User: The target is a PIN domain-containing protein from Thermoproteota: MIFVDTDVLAIHHIFTWDKRREANEKAVAYLKARGAATTIHNLLELCGLYGAANMGDKVEAVIERYLSGVEFEVKFPPVIEDWGRYVETMAEYVRRGLSYSDALIAFSVEAAGGELFITWNKRHFDGRLRARVLTPVEYLGEHR

The starting minibinder is: MSSTDPTPEDKKVLREAADEYFKNVDELDLATAAKFLRAVQILKSKGIEDFTAEDIIAVASLL

This is the structural model for those sequences.
């Protein structure tokens, strides 16, 4: 399964002036056709970017588009009912050199059996996931 | 179109601000990009419509 990071979503929805926009849009088109997913943590991080941009009025609509299947499929991690086990699990991911927010993403991706993770910020994840980590440009070069 | 959405002209100036601010950086900084959008809204709310890339960077640096 192929997963898409928040930065790809952010250029697609919010930062449409970004220098990476053209490559990002091509990759999004291929990734959607291939049934790629994102995680609930990526979606909520995207919502946080809308909030930081003072565009919080758009948050409910973007959530509905994702959860209704108009955008990428949204994956939820397994429920960890014990807070002690939750802390232990997140600590394992953080020890790989991930921030807490990236640890949440990594847990969801790995729990779903993610094989490929598409991000502009490879250095945040490279060597820290079981999935292969590619940029959108690298993905297009392998799958176009 | 929402009043918060950047216009095509806003996007040109946002692109210029991003190109200047990140000219020596290859990493995408999402938090700073969001601050740039907020800076445009602040400038507009003050009636400043002819703002420059430098104005966006200056306002964003205060957020």
């Amino acid at each position: 399964m192929i997963f898409v990071d928040t930065d790809v979503l952010a250029i697609h929805h919010i930062f449409t002036w970004d220098k990476r926009r053209e490559a990002n849009e091509k990759a999004v088109a291929y990734l959607k056709a291939r049934g790629a997913a994102t995680t609930i943590h990526n979606l909520l991080e995207l919502c946080g970017l809308y909030g930081a941009a003072n565009m919080g009025d758009k948050v409910e609509a973007v959530i509905e588009r994702y959860l209704s299947g108009v955008e990428f499929e949204v994956k939820f991690p397994p429920v960890i009912e014990d807070w002690g086990r939750y802390v232990e699990t997140m600590a394992e991911y953080v020890r790989r050199g991930l921030s807490y927010s990236d640890a949440l993403i990594a847990f969801s991706v790995e729990a779903a059996g993610g094989e490929l993770f598409i991000t502009w910020n490879k250095r945040h994840f490279d060597g820290r996931l079981r999935a292969r980590v590619l940029t959108p440009v690298e993905y297009l070069g392998e799958h176009r | 179109m929402s009043s918060t959405d950047p216009t095509p002209e806003d996007k040109k100036v946002l692109r210029e601000a991003a190109d200047e601010y990140f000219k020596n950086v290859d990493e995408l900084d999402l938090a700073t990009a969001a601050k740039f959008l907020r800076a445009v809204q602040i400038l507009k709310s003050k009636g400043i419509e002819d703002f420059t890339a430098e104005d966006i960077i200056a306002v964003a640096s205060l957020l």

How does it sit?

Reply: Every structure and outcome here is computed, not measured. Binder helix 1 lies against target Thr16, Trp17 and Lys19. Helix 2 covers target Phe15, Leu49 and Ala52 through Asn54, and the connecting loop reaches target Arg20 and Arg123. The best design so far serves as the reference, and mutations always refer to the binder.

User: Loop residue Leu28 touches target Asp7, Ile11 and Arg20, while Leu37 in helix 2 meets target Phe15, Trp17 and Ala53. Should Leu28Asp/Leu37Ile bind worse?

Reply: Yes, it is predicted to bind worse. Ile37 keeps those partners. Asp28 pairs with target Arg20 but sits near target Asp7, so repulsion and lost packing may contribute.

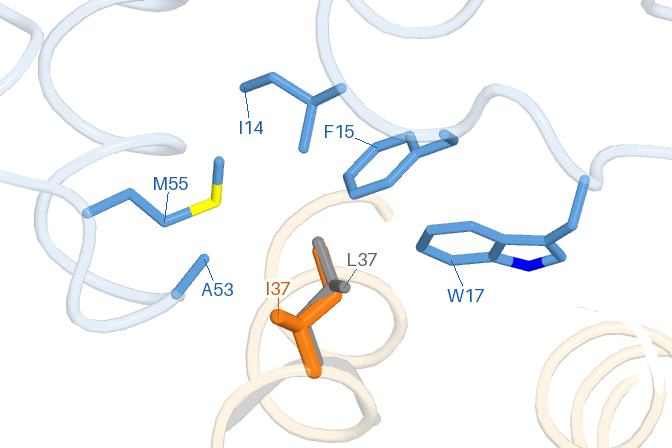
Leu37Ile near target Phe15, Trp17 and Ala53, with the old side chain gray, the new orange and target residues blue. Dashes in these pictures mark polar contacts in a single prediction; the text goes by what most predictions agree on, which may be fewer bonds.

User: Arg15 in helix 1 rests on target Trp17 and Lys19. Does Arg15Lys/Leu28Tyr damage the interface?

Reply: No, predicted binding holds, and the reference stays. Lys15 retains target Trp17, while Tyr28 hydrogen-bonds to target Asp18 and lies against Arg20, perhaps offsetting lost contacts.

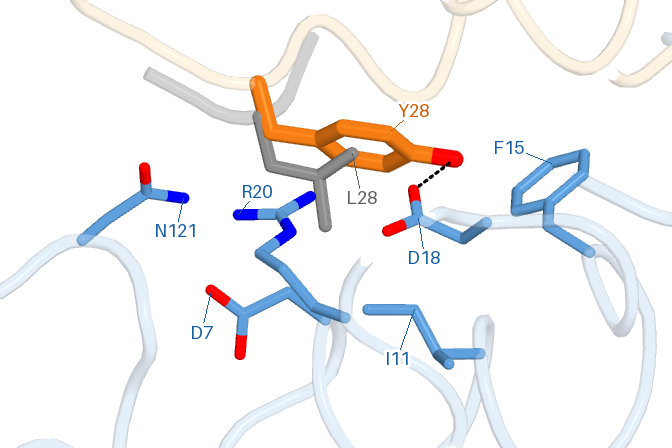
Leu28Tyr near target Asp7, Asp18 and Arg20.

User: Leu30 in helix 2 nestles against target Thr6, Asp7, Phe15 and Leu49. Is Arg15Gln/Leu28Ala/Leu30Lys an improvement?

Reply: No, a large predicted regression, with no reliable binding mode. Shrinking Leu28 and putting a charge beside the target's hydrophobic residues are plausible causes.

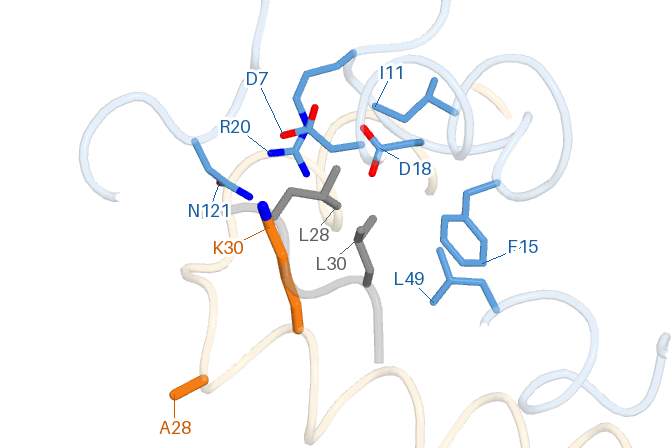
Leu28Ala/Leu30Lys overlaid on the reference pose, near target Ile11, Phe15 and Leu49.

User: In helix 1, Lys11 hydrogen-bonds to target Thr16 and Asp19 grazes target Lys19. Should Lys11Arg/Asp19Glu bind worse?

Reply: Yes, far worse in the prediction. Arg11 keeps the hydrogen bond and Glu19 makes no lasting contact, which hardly explains the drop.

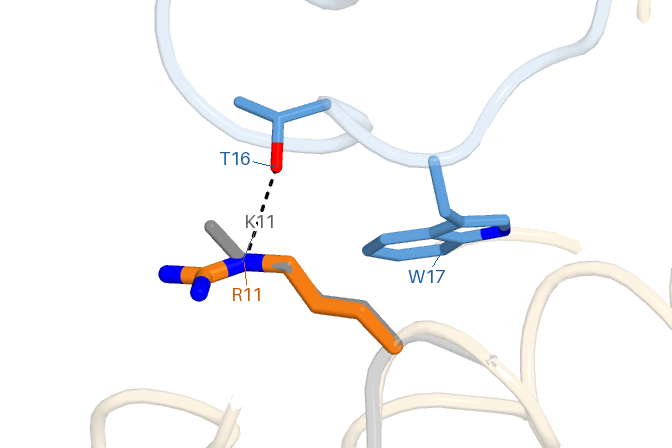
Lys11Arg beside target Thr16 and Trp17.

User: Does Asp19Glu/Leu37Lys, replacing the leucine against target Phe15 and Trp17, hurt?

Reply: Yes, predicted binding suffers greatly, and the binder's placement is uncertain. Burying lysine is probably costly, though Asp19Glu also appears in the previous weak design.

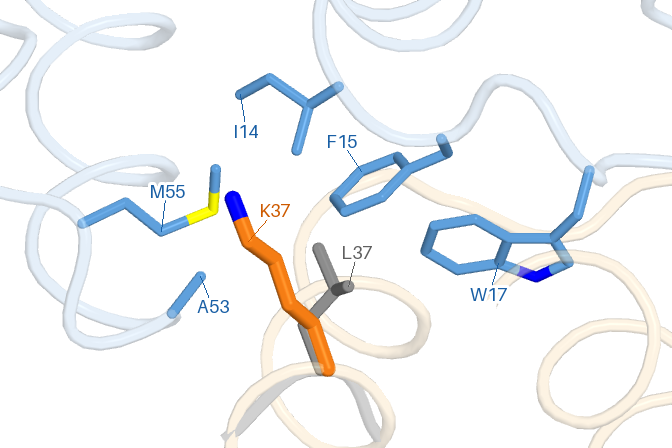
Leu37Lys overlaid on the reference pose, near target Phe15 and Trp17.

User: Ala18 in helix 1 brushes target Trp17. In helix 2, Arg38 packs against target Ala53 and Asn54, and Gln41 hydrogen-bonds to both. Is Ala18Gln/Arg38Tyr/Gln41Arg an improvement?

Reply: Yes, a predicted improvement, and the new reference. Gln18 hydrogen-bonds to target Trp17 and Asp18, Tyr38 keeps the arginine's partners, and Arg41 reaches target Met55. Glutamine's longer, polar side chain may help, but no mutation is isolated.

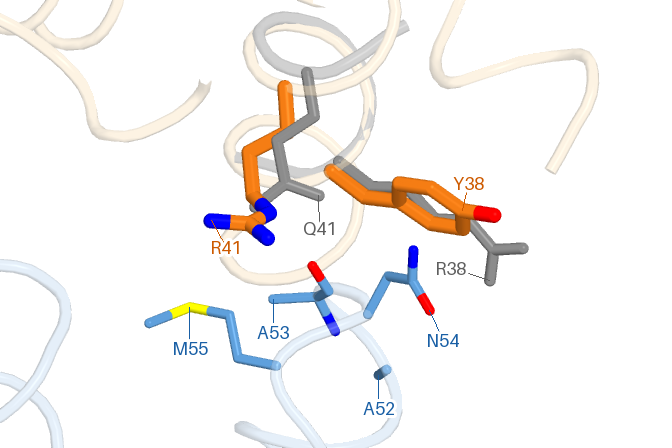
Arg38Tyr/Gln41Arg near target Ala53, Asn54 and Met55.

User: Phe22 in helix 1 has no stable partner, and Leu37 now touches target Trp17, Ala53 and Met55. Should Phe22Glu/Leu37Met bind worse?

Reply: No, it is predicted to bind better and becomes the reference. Glu22 forms a salt bridge with target Lys19, and flexible Met37 regains target Phe15. Either could account for the gain.

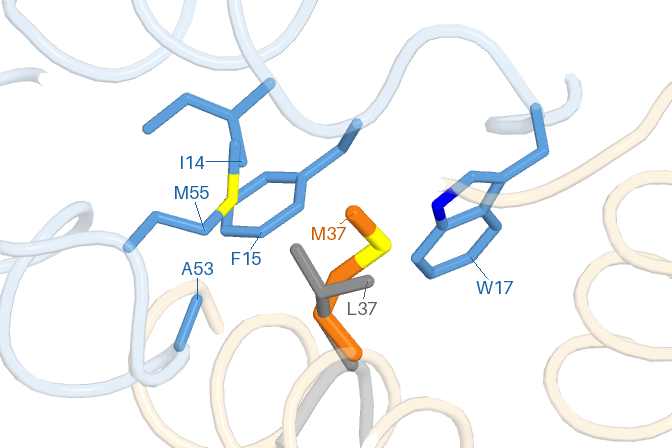
Leu37Met near target Phe15, Trp17 and Ala53.

User: Lys11 contacts target Thr16 and Trp17, and Arg41 lies on target Asn54 and Met55. Does Lys11Gly/Arg41Leu damage the interface?

Reply: Yes, predicted binding suffers badly. Gly11 loses the hydrogen bond and scarcely reaches target Trp17, while Leu41 keeps only target Asn54. Glycine may also loosen the helix.

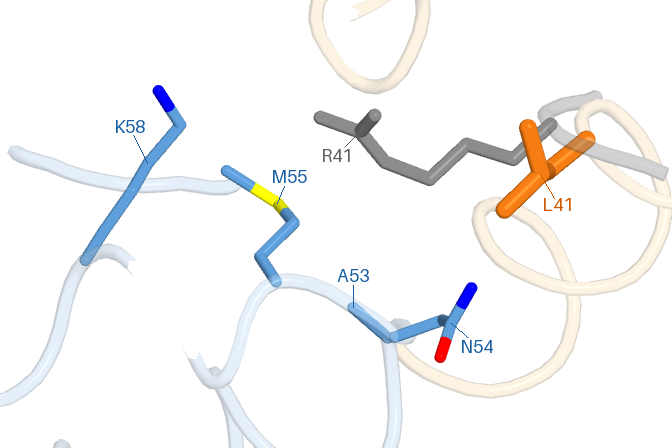
Arg41Leu near target Asn54 and Met55.

User: Gln18 hydrogen-bonds to target Asp18 and Lys19, loop residue Glu27 pairs with target Arg20, and Met37 meets target Phe15 and Trp17. Is Gln18Pro/Glu27Gln/Met37Leu an improvement?

Reply: No, a steep predicted regression, without a dependable pose. Proline probably disrupts helix 1, and Gln27 cannot form a salt bridge.

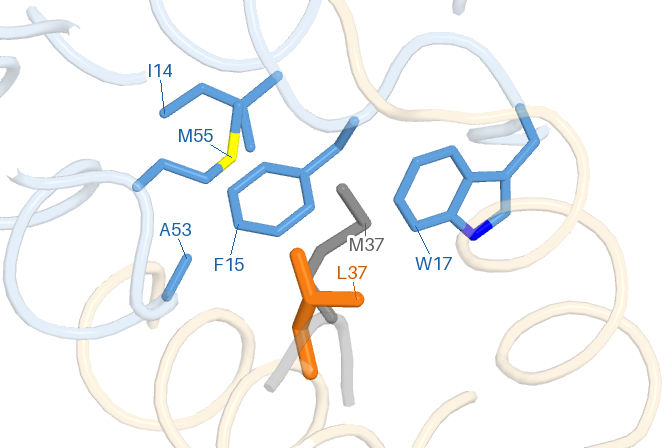
Met37Leu overlaid on the reference pose, near target Phe15, Trp17 and Ala53.

User: Ala34 in helix 2 fits against target Phe15, Ala52 and Ala53, and Tyr38 covers target Ala53 and Asn54. Should Ala34Met/Tyr38Asp bind worse?

Reply: Yes, the model puts it far below the reference. Met34 adds target Leu49, but Asp38 only skims target Ala52. Crowding at 34 or losing the ring could be responsible.

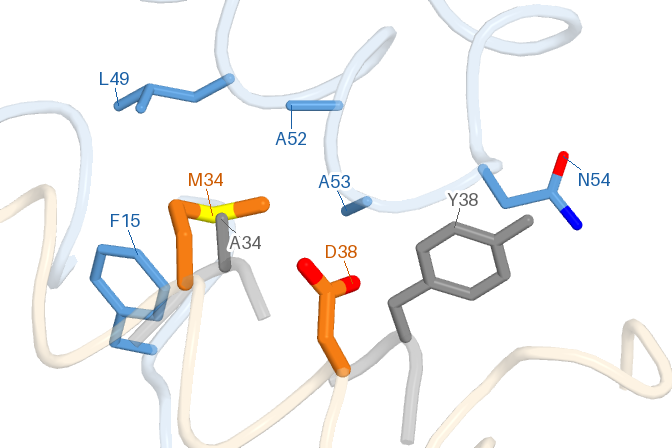
Ala34Met/Tyr38Asp near target Leu49, Ala52, Ala53 and Asn54.

User: Leu14 in helix 1 leans on target Trp17, as Lys11 does. Does Lys11Met/Leu14Ala hurt?

Reply: Yes, predicted binding falls sharply. Both still touch target Trp17, but methionine loses the bond to target Thr16, and alanine presumably covers less of the ring.

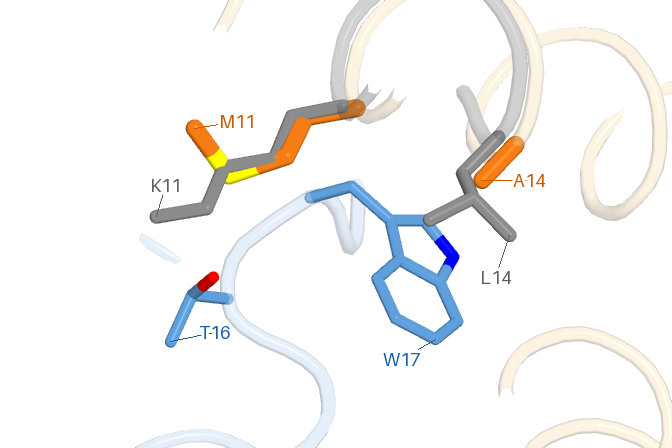
Lys11Met/Leu14Ala beside target Thr16 and Trp17.

User: Lys11 holds target Thr16, while Leu30 and Met37 share target Phe15. Is Lys11Glu/Leu30Arg/Met37Gln an improvement?

Reply: No, a major predicted regression, with no trustworthy placement. Polar side chains likely suit the target's hydrophobic patch poorly, and the charge reversal at 11 may add to that.

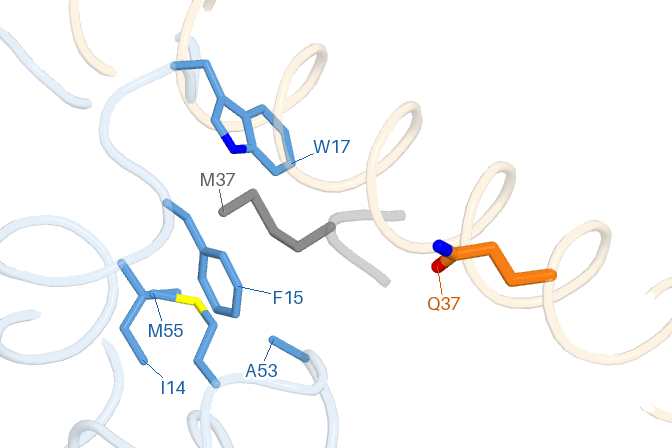
Met37Gln overlaid on the reference pose, near target Phe15 and Trp17.

User: Arg41 rests on target Asn54 and Met55, while Leu62 in helix 3 makes no consistent contact. Should Arg41Gln/Leu62Gln bind worse?

Reply: No, it is expected to bind better and becomes the reference. The restored Gln41 hydrogen-bonds to target Asn54 and the Ala53 backbone, which suggests an amide fits here. Gln62 stays off the interface but could contribute indirectly.

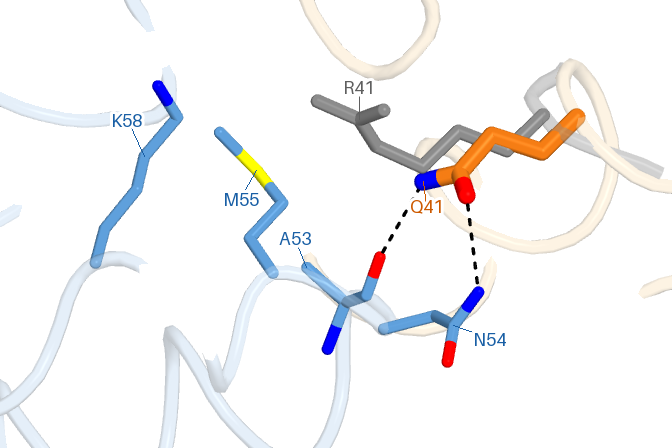
Arg41Gln near target Ala53, Asn54 and Met55.

User: Loop residue Asp5 pairs with target Lys58, and Lys11 and Gln18 bond to the target loop around Trp17. Does Asp5Trp/Lys11Tyr/Gln18Asp damage the interface?

Reply: Yes, predicted binding suffers heavily. Trp5 trades the salt bridge for packing on target Met55. Tyr11 and the binder's Asp18 touch target Trp17 but lose their hydrogen bonds, and target Asp18 probably repels the new charge.

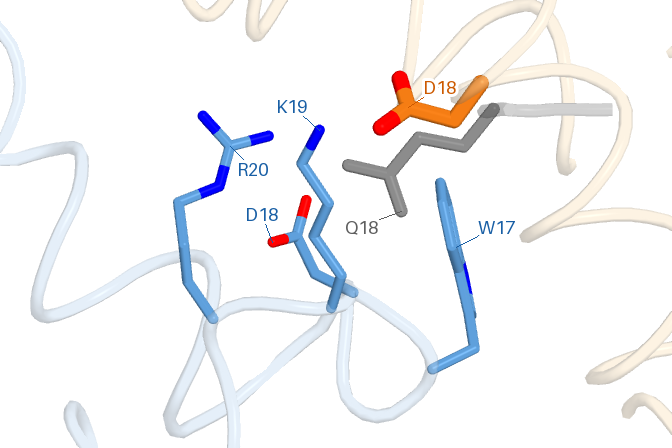
Gln18Asp near target Trp17, Asp18 and Lys19.

User: Leu14 covers target Trp17, and Tyr38 covers target Ala53 and Asn54. Is Leu14Glu/Tyr38His an improvement?

Reply: No, a large predicted regression, and the pose is unresolved. A carboxylate likely packs poorly against tryptophan, though histidine's share is unknown.

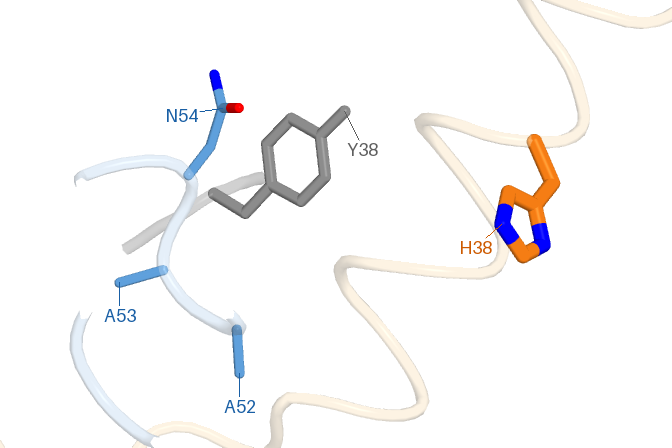
Tyr38His overlaid on the reference pose, near target Ala53 and Asn54.

User: Ser2, near the N-terminus, just reaches target Lys58, and Glu27 pairs with target Arg20. Should Ser2Trp/Glu27Lys/Tyr38Ser bind worse?

Reply: Yes, it is predicted to bind worse. Trp2 finds target Asn54, which Ser38 loses, and the Asp5 salt bridge disappears. Lys27 bonds to the backbone of target Trp120, but target Arg20 probably repels it.

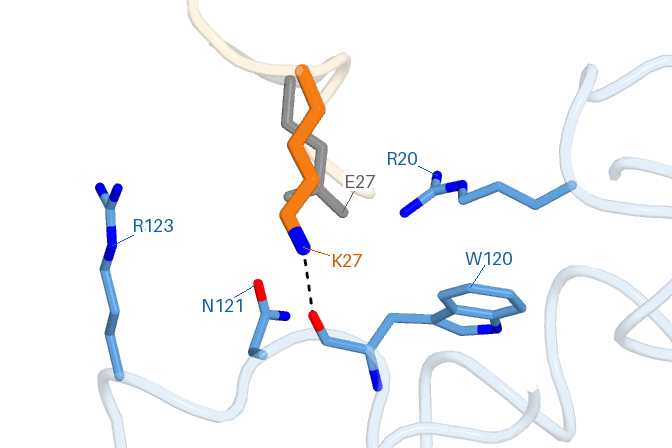
Glu27Lys near target Arg20, Trp120 and Arg123.

User: Lys11 and Leu14 flank target Trp17, and Glu22 pairs with target Lys19. Does Lys11Met/Leu14Ser/Glu22Asp hurt?

Reply: Yes, predicted binding suffers severely, leaving no convincing pose. Helix 1 probably loses hydrogen bonding and hydrophobic cover together, and aspartate has a shorter reach.

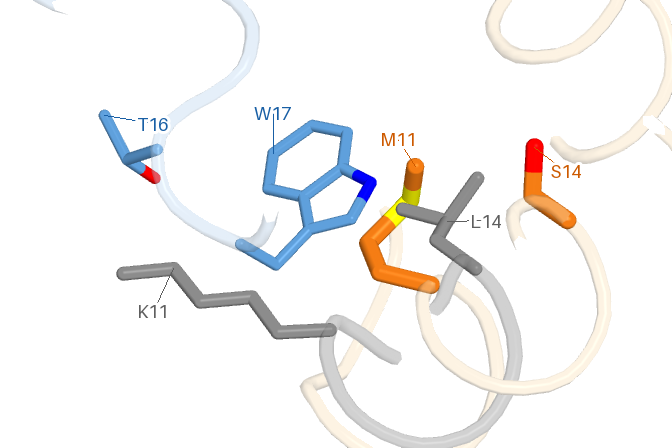
Lys11Met/Leu14Ser overlaid on the reference pose, beside target Thr16 and Trp17.

User: Arg15 bonds to the backbone of target Trp17 and touches target Lys19, while Lys35 in helix 2 grazes target Ala52. Is Arg15Gln/Lys35Pro an improvement?

Reply: No, a large predicted regression. Gln15 keeps the backbone bond but loses target Lys19. Proline likely distorts helix 2, since Leu30 and Ala33 also lose contacts.

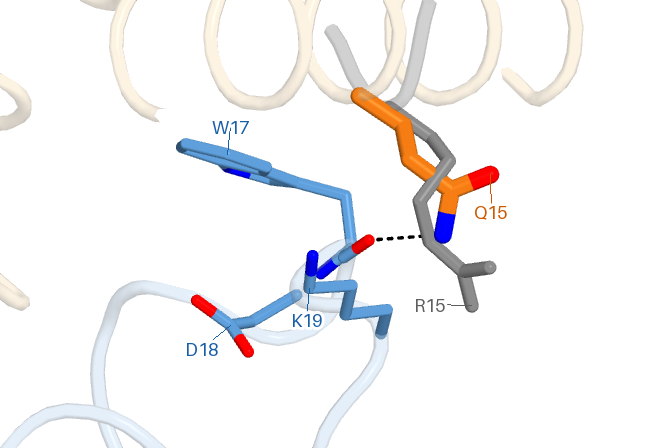
Arg15Gln near target Trp17, Asp18 and Lys19.

User: Which design is best overall?

Reply: The one carrying Ala18Gln/Phe22Glu/Leu37Met/Arg38Tyr/Leu62Gln is predicted to bind far better than the start, with a confidently modelled interface: MSSTDPTPEDKKVLREAQDEYEKNVDELDLATAAKFMYAVQILKSKGIEDFTAEDIIAVASQL

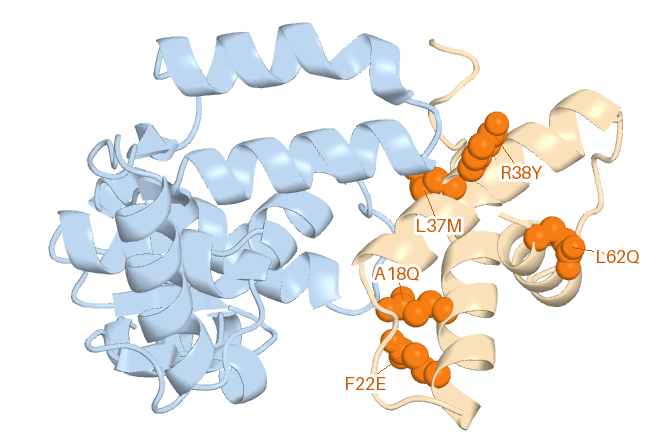
The final complex, with the target pale blue, the binder pale orange and side chains differing from the start as orange spheres.

User: What does this target want from a binder?

Reply: The predictions favor a hydrophobic center, with binder Leu14, Leu30, Ala33, Ala34 and Met37 covering target Phe15, Trp17 and their neighbors, and Tyr38 over target Ala53 and Asn54. Around it, they favor hydrogen bonds from binder Lys11, Arg15, Gln18 and Gln41, and acidic residues at 5, 22 and 27 facing target Lys58, Lys19 and Arg20.

They disfavor charges at 14, 30 or 37, small residues at 14 or 38, prolines within the helices, and like charges near target Asp7, Asp18 or Arg20. Every design replacing Lys11 also fares far worse in the predictions. Because mutations always come in groups, each single-position preference remains an inference.